The target is a gamma-glutamylcyclotransferase from Pseudomonadota: MTRSRYLAYGSNMWPRRIELRLGPCEVVGVASLNGYALRFHKRGGDGSGKCDAFHTASPADSLYGVVYSLTQAQRDLLDDFEGPGYASRDVPVRTRSGMLTAYVYVAKAGHVAAGLQPFSWYKSIVEAGARTHNLPVHYIERIATVRASPDPDTDRDSHHLAMLDKDIIGGAYR

The starting design is a 63-residue minibinder: SKVDEARGKQAVAVRPIRPTGNFALLRKRLEEIIEDFKKEGITPEQENQMHLLKYDFLYPGSA

Predicted structure:
């Protein structure tokens, strides 16, 4: 029975989102990936920017996320959710228990663009995941500075916001 | 889920992921299921979850 370790660094850090997609997931823990930075420059099919694990190769840069242990079936299903605009890469990540190998989705070069903004609901879900897993405060503050656009599809906005804790949405960091 | 020959080298190969060729059919089927639940009455939470899955099939790749 083969399991994969998956580093979630975007909206899949939010427990209700990943569990809706894959069912119950085994959490390994918080991890960091050196030499990468979080970007919101991956083209979404809805016209917005989505997260990317951008390889900077700088030792000053770290990407934070949550490592899940997935079954093969969960990994295959997650590949469908992530679609052809991403590829996977095996990377060494640092956890509280030491270094381990996980895989991460990276945006393909043909699926990135300058000047994209995430929709506000997407940025909110990434922030909620980062807060609920207690990622470093300075990292969360950097995500908060990312400029976001309102989603012109108000139903899509409302449906996504409904999966968040209203305390998180209504009052900054409750 | 690894690149065996790249372990002793600096670069780890990037692998294409392989979404199914039936994504459009599954999306259409899920939209039909969502409309059926609306007609029969479901909880607001269940209806919301089906819309969220619909968006994922229409616009995959949200990491």
């Amino acid at each position: 029975m083969t399991r994969s370790r998956y580093l979630a660094y975007g909206s899949n850090m939010w427990p209700r989102r990943i569990e809706l997609r894959l069912g119950p997931c085994e959490v390994v823990g918080v991890a960091s990936l050196n030499g990468y930075a979080l970007r919101f420059h991956k083209r979404g099919g809805d016209g917005s920017g989505k997260c990317d694990a951008f390889h900077t190769a700088s030792p000053a840069d770290s990407l934070y996320g949550v490592v899940y242990s997935l079954t093969q079936a969960q990994r295959d299903l997650l590949d469908d959710f992530e679609g052809p605009g991403y590829a996977s890469r095996d990377v060494p990540v640092r956890t509280r228990s030491g270094m381990l190998t996980a895989y991460v989705y990276v945006a393909k070069a043909g699926h990135v663009a300058a000047g994209l903004q995430p929709f506000s609901w997407y940025k909110s879900i990434v922030e909620a995941g980062a807060r609920t897993h207690n990622l470093p405060v300075h990292y969360i503050e950097r995500i908060a500075t990312v400029r976001a656009s309102p989603d012109p599809d108000t139903d899509r906005d409302s449906h996504h916001l409904a999966m968040l804790d209203k305390d998180i949405i209504g009052g900054a960091y409750r | 889920s690894k690149v065996d020959e790249a372990r002793g080298k600096q670069a780890v190969a990037v692998r294409p992921i392989r979404p199914t060729g039936n994504f459009a059919l599954l999306r259409k089927r899920l939209e039909e299921i969502i409309e059926d639940f609306k007609k029969e009455g479901i909880t607001p939470e269940q209806e919301n979850q089906m819309h969220l899955l619909k968006y994922d099939f229409l616009y995959p790749g949200s990491a």

The binder's third helix lies against target Leu20, Phe81, His159 and Met163, while its C-terminal tail reaches into a polar pocket around target Ser11, Asn12 and Glu82. All structures and binding outcomes here are computational predictions, with nothing measured.

## Variant 1: Q49E, D56Q, P60M

Binder Gln49 rests on target Leu20, binder Asp56 forms a salt bridge with target Arg21, and binder Pro60 grazes the pocket's rim. Substituting all three gives a poorer predicted binder. Glu49 keeps its contact and Met60 meets target Phe81, but Gln56 trades the salt bridge for a hydrogen bond, a plausible cost.

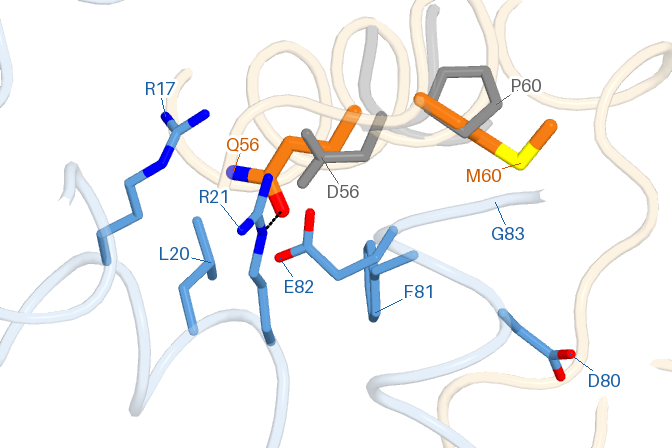
D56Q and P60M near target Arg21 and Phe81, with old side chains gray, new ones orange and target residues blue. Dashes in these pictures mark polar contacts in a single prediction; a bond that most other predictions lack is treated as absent in the text.

## Variant 2: R15N, P60Y

Binder Arg15 pairs backbone to backbone with target Ser88, and binder Pro60 leads into the tail. The variant comes out far behind in the prediction. The model cannot place it reliably; proline's rigidity may help aim the tail, but either substitution could be responsible.

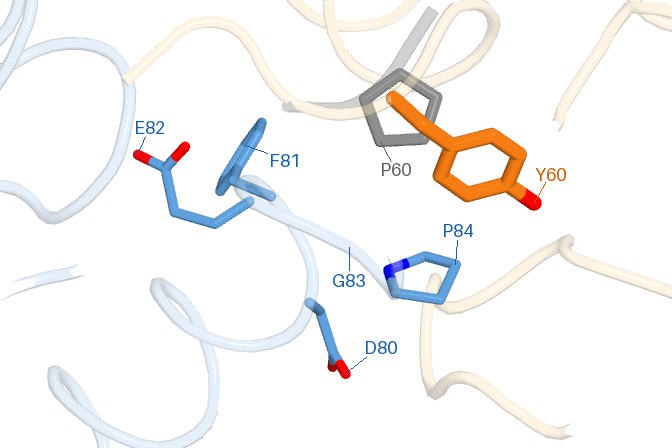
P60Y beside target Asp80 through Pro84.

## Variant 3: L52F

Binder Leu52 sits among target Leu20, His159, His160 and Met163. With phenylalanine there, predicted binding is much weaker. No dependable pose emerges, and I suspect the ring is too bulky for this hollow.

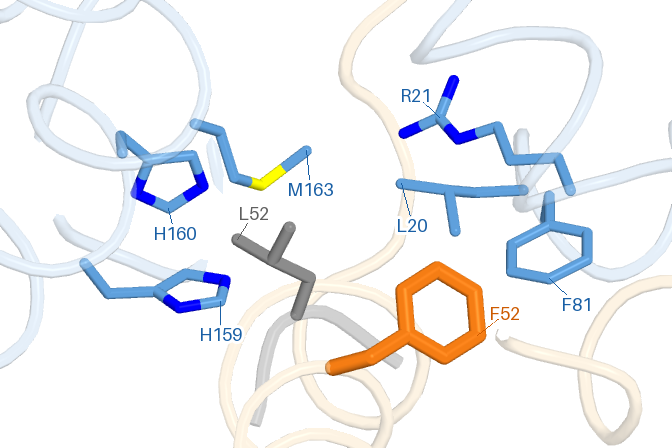
L52F among target Leu20, His159, His160 and Met163.

## Variant 4: Y55E, Y59L

Binder Tyr55 lies against target Arg156, His159 and His160, hydrogen bonding to the first two, and binder Tyr59 covers target Gly45 and Asp46. The model finds this variant far less likely to bind. Its placement is uncertain, though removing both rings may cost too much packing.

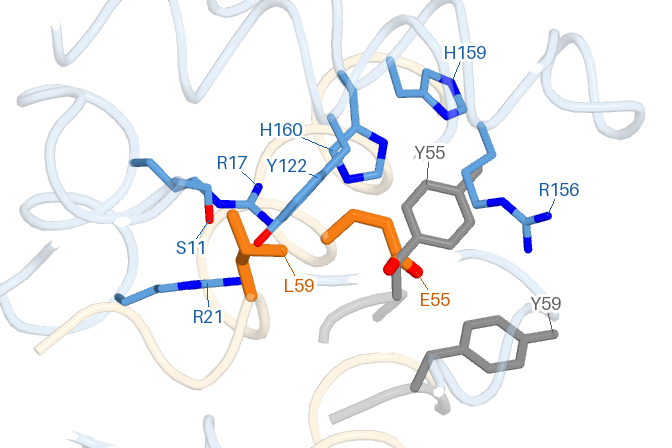
Y55E and Y59L laid onto the earlier pose, with target Arg21, Arg156 and His159.

## Variant 5: A13M, N22D

In the binder's first helix, Ala13 brushes target Ser88 and Arg89; binder Asn22, in the following loop, has no lasting contact. The pair comes out ahead in the prediction and becomes the incumbent. Neither new side chain holds the target, so the benefit looks indirect. The pose shifts, binder Arg15 loses its backbone bond, and binder Arg27 gains a salt bridge to target Asp153, albeit near the like charge of target Arg156.

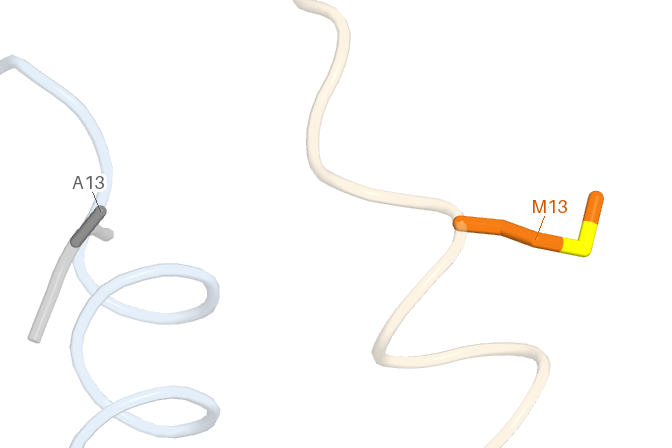
A13M, with the old binder laid onto the new pose and no target residue close enough to draw.

## Variant 6: R7K, R15T, P60L

Binder Arg7 has no steady partner, binder Arg15 now leans on target Asp80, and binder Pro60 still skims the rim. Predicted binding is much weaker after these substitutions. Without a trustworthy pose I can only note that positions 15 and 60 also change together in variant 2.

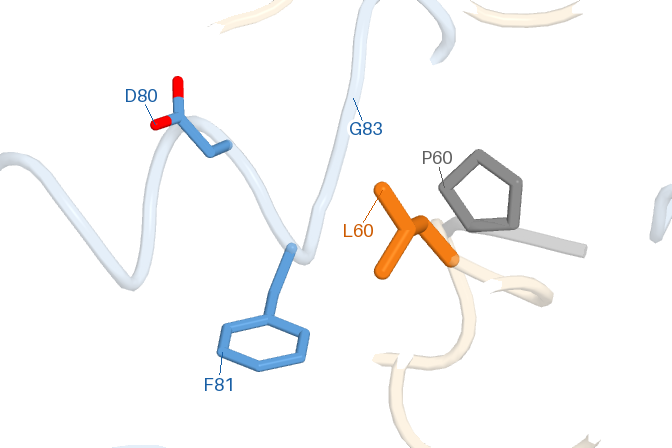
P60L near target Asp80, Phe81 and Gly83.

## Variant 7: F23R

Phe23, on the binder's second helix, makes no persistent target contact in the incumbent. Arginine gives a better predicted binder and is carried forward. It only grazes target Gly45, which hardly explains the gain; perhaps a charged side chain suits this peripheral spot better than a hydrophobic ring.

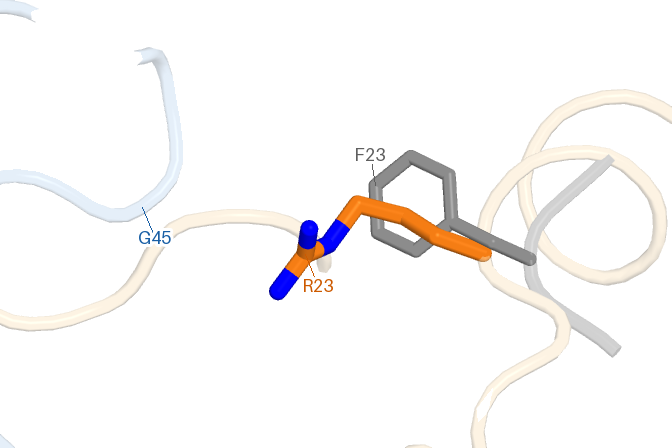
F23R beside target Gly45.

## Variant 8: H51M

Binder His51, on the third helix, leans against target His159. Methionine puts the design far behind in the prediction. The local contact survives, but the binder shifts, recovering some original first-helix contacts and losing the bridge from its Arg27 to target Asp153. That rearrangement may be the cost.

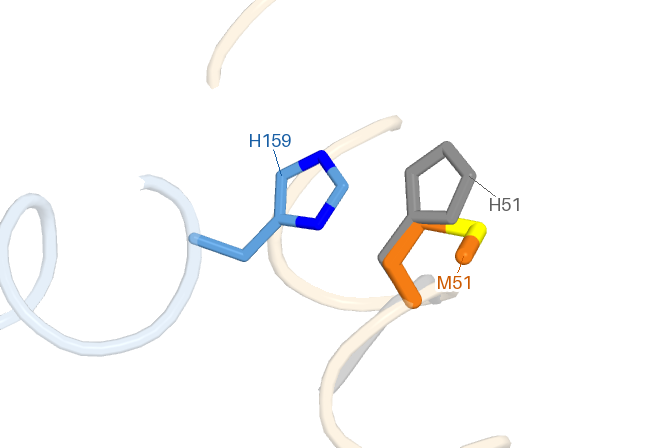
H51M against target His159.

## Variant 9: P16A, H51M

The same substitution beside target His159 now comes with one at binder Pro16, a first-helix residue with no steady contact. Predicted binding is weaker than the incumbent's. Binder Arg27 again loses its bridge, while binder Glu45 gains one to target Lys166. The deficit is smaller than with H51M alone, so Ala16 seems to help, possibly by regularizing the helix.

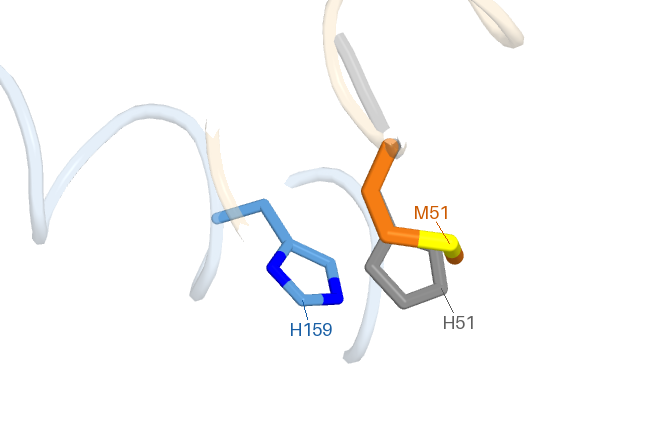
H51M and target His159 in the double variant.

## Variant 10: L52A, Y55F, P60T

These substitutions alter binder Leu52 in its hollow, binder Tyr55 beside target Arg156 and His159, and binder Pro60 at the rim. The result is a much poorer predicted binder. In a shifted pose, Ala52 scarcely reaches the hollow's walls, Phe55 lacks the tyrosine's hydrogen bonds, and Thr60 makes only glancing contact. An underfilled hollow is my guess, though it is not isolated.

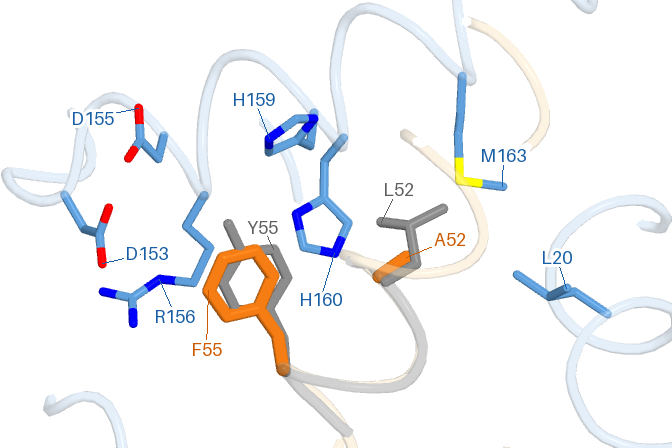
L52A and Y55F with target Leu20, Arg156, His160 and Met163.

## Variant 11: L52N, S62K

Binder Leu52 fills the hollow, while binder Ser62 hydrogen bonds to target Arg17 and Arg21 in the pocket. By the model, the variant is far less likely to bind. The pose moves, and Asn52 bonds to the backbone of target His159 but loses target Leu20. Lys62 brings positive charge close to both arginines, so repulsion probably compounds the lost hydrophobic packing.

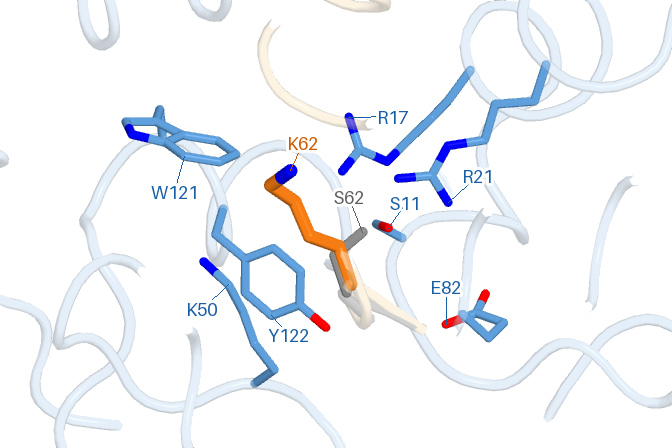
S62K among target Arg17, Arg21, Lys50 and Trp121.

## Variant 12: N48K, D56M

Binder Asn48 hydrogen bonds to the backbone of target His159, and binder Asp56 pairs with target Arg21. This variant comes out behind in the prediction. Lys48 hardly reaches the target, and Met56 lies against target Arg17, Leu20, Arg21 and Phe81. The added packing apparently cannot replace the polar interactions.

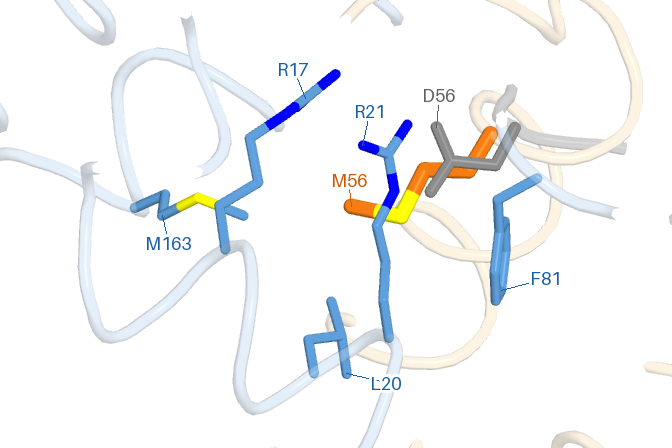
D56M amid target Arg17, Leu20, Arg21 and Phe81.

## Variant 13: R27A, Q49L

Binder Arg27 bridges to target Asp153 near target Arg156, and binder Gln49 touches target Leu20. Predicted binding weakens when both are replaced. Leu49 keeps its neighbor whereas Ala27 loses contact, making the missing salt bridge a reasonable suspect.

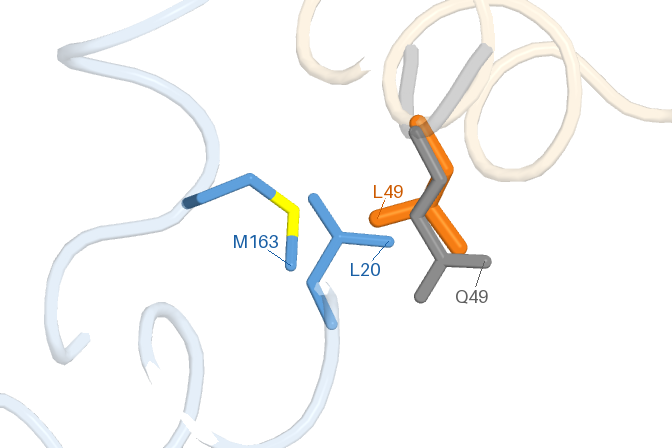
Q49L near target Leu20 and Met163.

## Variant 14: M13A, P16A, H51M

Binder Met13 and Pro16 have no steady partners, and binder His51 rests on target His159. Together the substitutions make a better predicted binder, the new incumbent. Met51 keeps the contact, and neither alanine engages the target. Binder Arg7 now hydrogen bonds to the backbone of target Leu20 and Arg21, while binder Arg27 loses its bridge and binder Tyr55 its bond to target Arg156.

Only the return to Ala13 separates this from variant 9, so alanine beats methionine in this background, perhaps by letting the first helix settle differently.

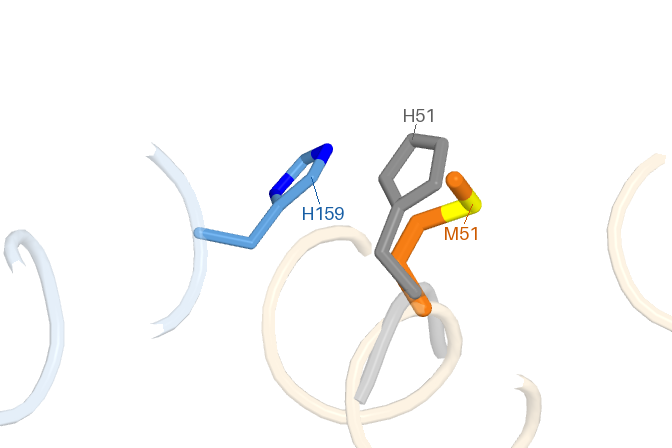
H51M next to target His159 in the triple variant.

## Variant 15: Y55E, Y59F

Binder Tyr55 now lies on target Arg156 and His159, and binder Tyr59 on target Gly45 and Asp46. Predicted binding is essentially unchanged, and the incumbent stays. Phe59 keeps the same contacts without a hydroxyl. Glu55 forms a salt bridge with target Arg156 but approaches target Asp153, effects that may cancel. The contrast with variant 4 suggests the ring at 59 matters, although the backgrounds differ.

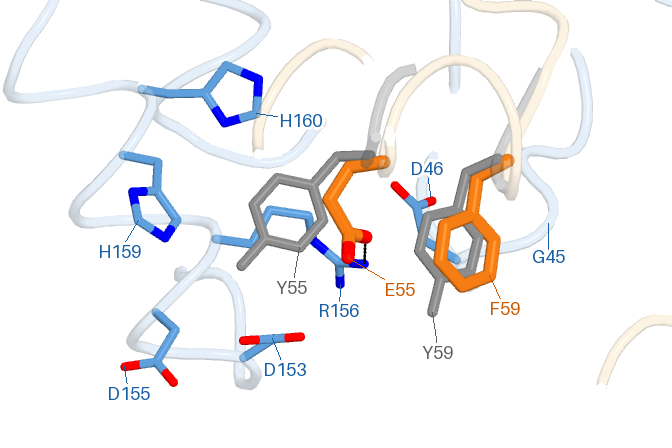
Y55E and Y59F with target Gly45, Asp46, Asp153 and Arg156.

## Variant 16: L52I

Binder Leu52 still contacts target Leu20, His159, His160 and Met163. Isoleucine comes out about level in the prediction and is not kept. It touches the same residues, as one might expect of an aliphatic side chain of equal size.

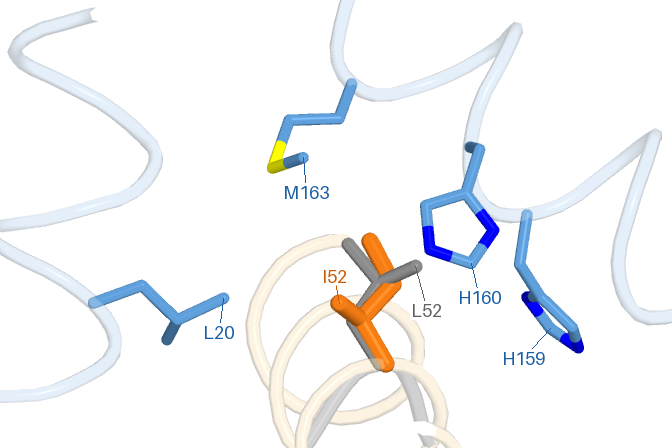
L52I surrounded by target Leu20, His159, His160 and Met163.

## Variant 17: L52Y, Y59L

Binder Leu52 occupies the hollow and binder Tyr59 covers the target's Gly45 loop. Swapping their side chains gives a far poorer predicted binder. Tyr52 hydrogen bonds to target Arg17 but leaves target His159, as does binder Tyr55. Leu59 retains the loop and adds target Arg156. Crowding at 52 would agree with variant 3, though losing the ring at 59 may contribute.

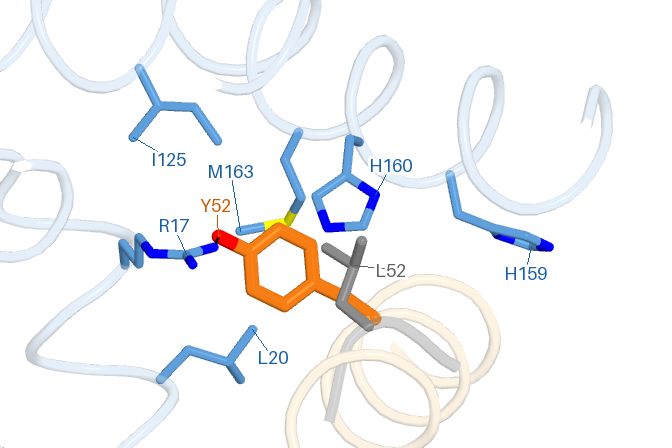
L52Y with target Arg17, Leu20, His160 and Met163.

## Variant 18: E45K, N48F, D56N

Binder Glu45 pairs with target Lys166, binder Asn48 bonds to target His159, and binder Asp56 bridges target Arg17 and Arg21. The variant falls far behind in the prediction. No reliable pose is found, but removing acids and adding lysine opposite a basic surface is probably unfavorable.

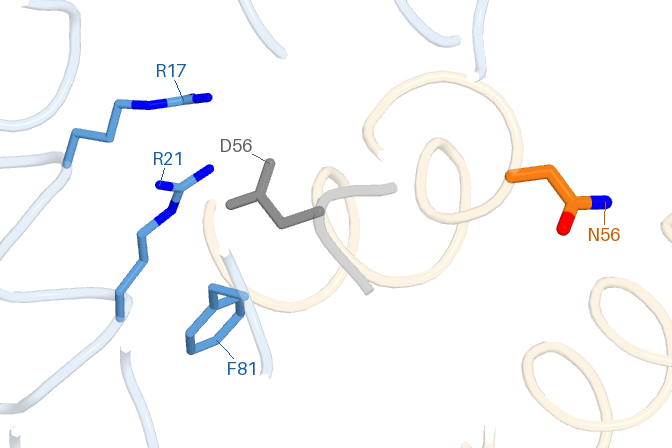
D56N laid onto the earlier pose, near target Arg17, Arg21 and Phe81.

## Variant 19: R15N, N48R, F57W

Binder Arg15 forms a salt bridge with target Asp80, binder Asn48 holds target His159, and binder Phe57 meets target Phe81. Predicted binding is much weaker. Asn15 bonds instead to the backbone of target Arg21, Arg48 packs without the asparagine's hydrogen bonds, and Trp57 spreads onto target Leu77 and Asp80. Binder Arg18 takes over the salt bridge, but binder Arg7 loses its hydrogen bonds. Those polar losses may outweigh the extra packing.

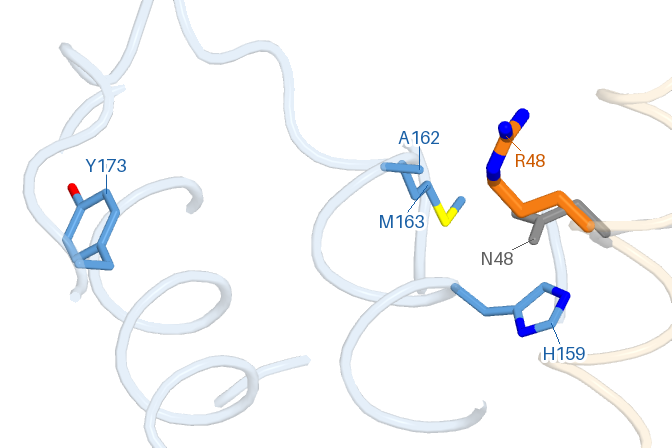
N48R near target His159, Ala162 and Met163.

## What the target wants

The best design is variant 14: SKVDEARGKQAVAVRAIRPTGDRALLRKRLEEIIEDFKKEGITPEQENQMMLLKYDFLYPGSA

It carries P16A, N22D, F23R and H51M, and is a far better predicted binder than the start, with a confidently modelled interface.

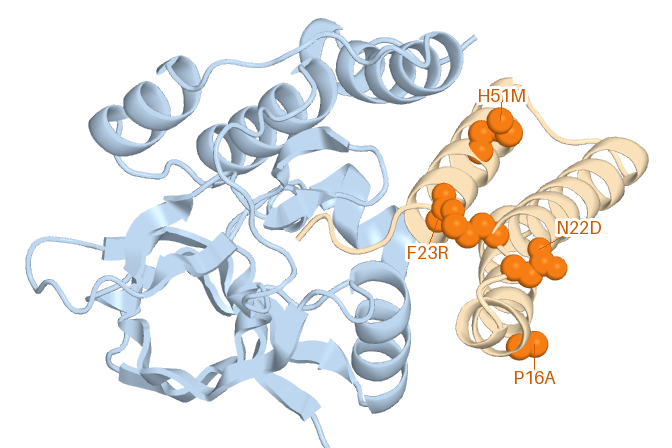
The final complex, with the target pale blue, the binder pale orange and side chains that differ from the start as orange spheres.

The predictions favor a third helix with leucine or isoleucine at binder position 52, between target Leu20 and Met163, supported by hydrophobic Leu53 and Phe57 against target Phe81. They favor acids facing the target's basic residues, binder Asp56 at target Arg17 and Arg21 and binder Glu45 at target Lys166, along with binder Asn48 hydrogen bonding to target His159. These polar preferences are inferred from combined substitutions. The binder's tail, Gly61 to Ala63, fits the pocket largely through backbone hydrogen bonds, with a small polar Ser62. An aromatic ring seems preferred at binder position 59, while 55 accepts glutamate, at least alongside Phe59.

By the model, the things to avoid are aromatic residues at binder position 52 and, less certainly, tiny or polar ones there, positive charge at 62, and replacement of Asn48, Asp56 or Pro60. The predicted gains come from the binder's periphery, including Arg23 and a first helix whose Arg7 and Arg15 reach the target. Such substitutions are best judged in combination, since Met51 is unfavorable alone yet belongs to the best predicted binder alongside Ala13 and Ala16.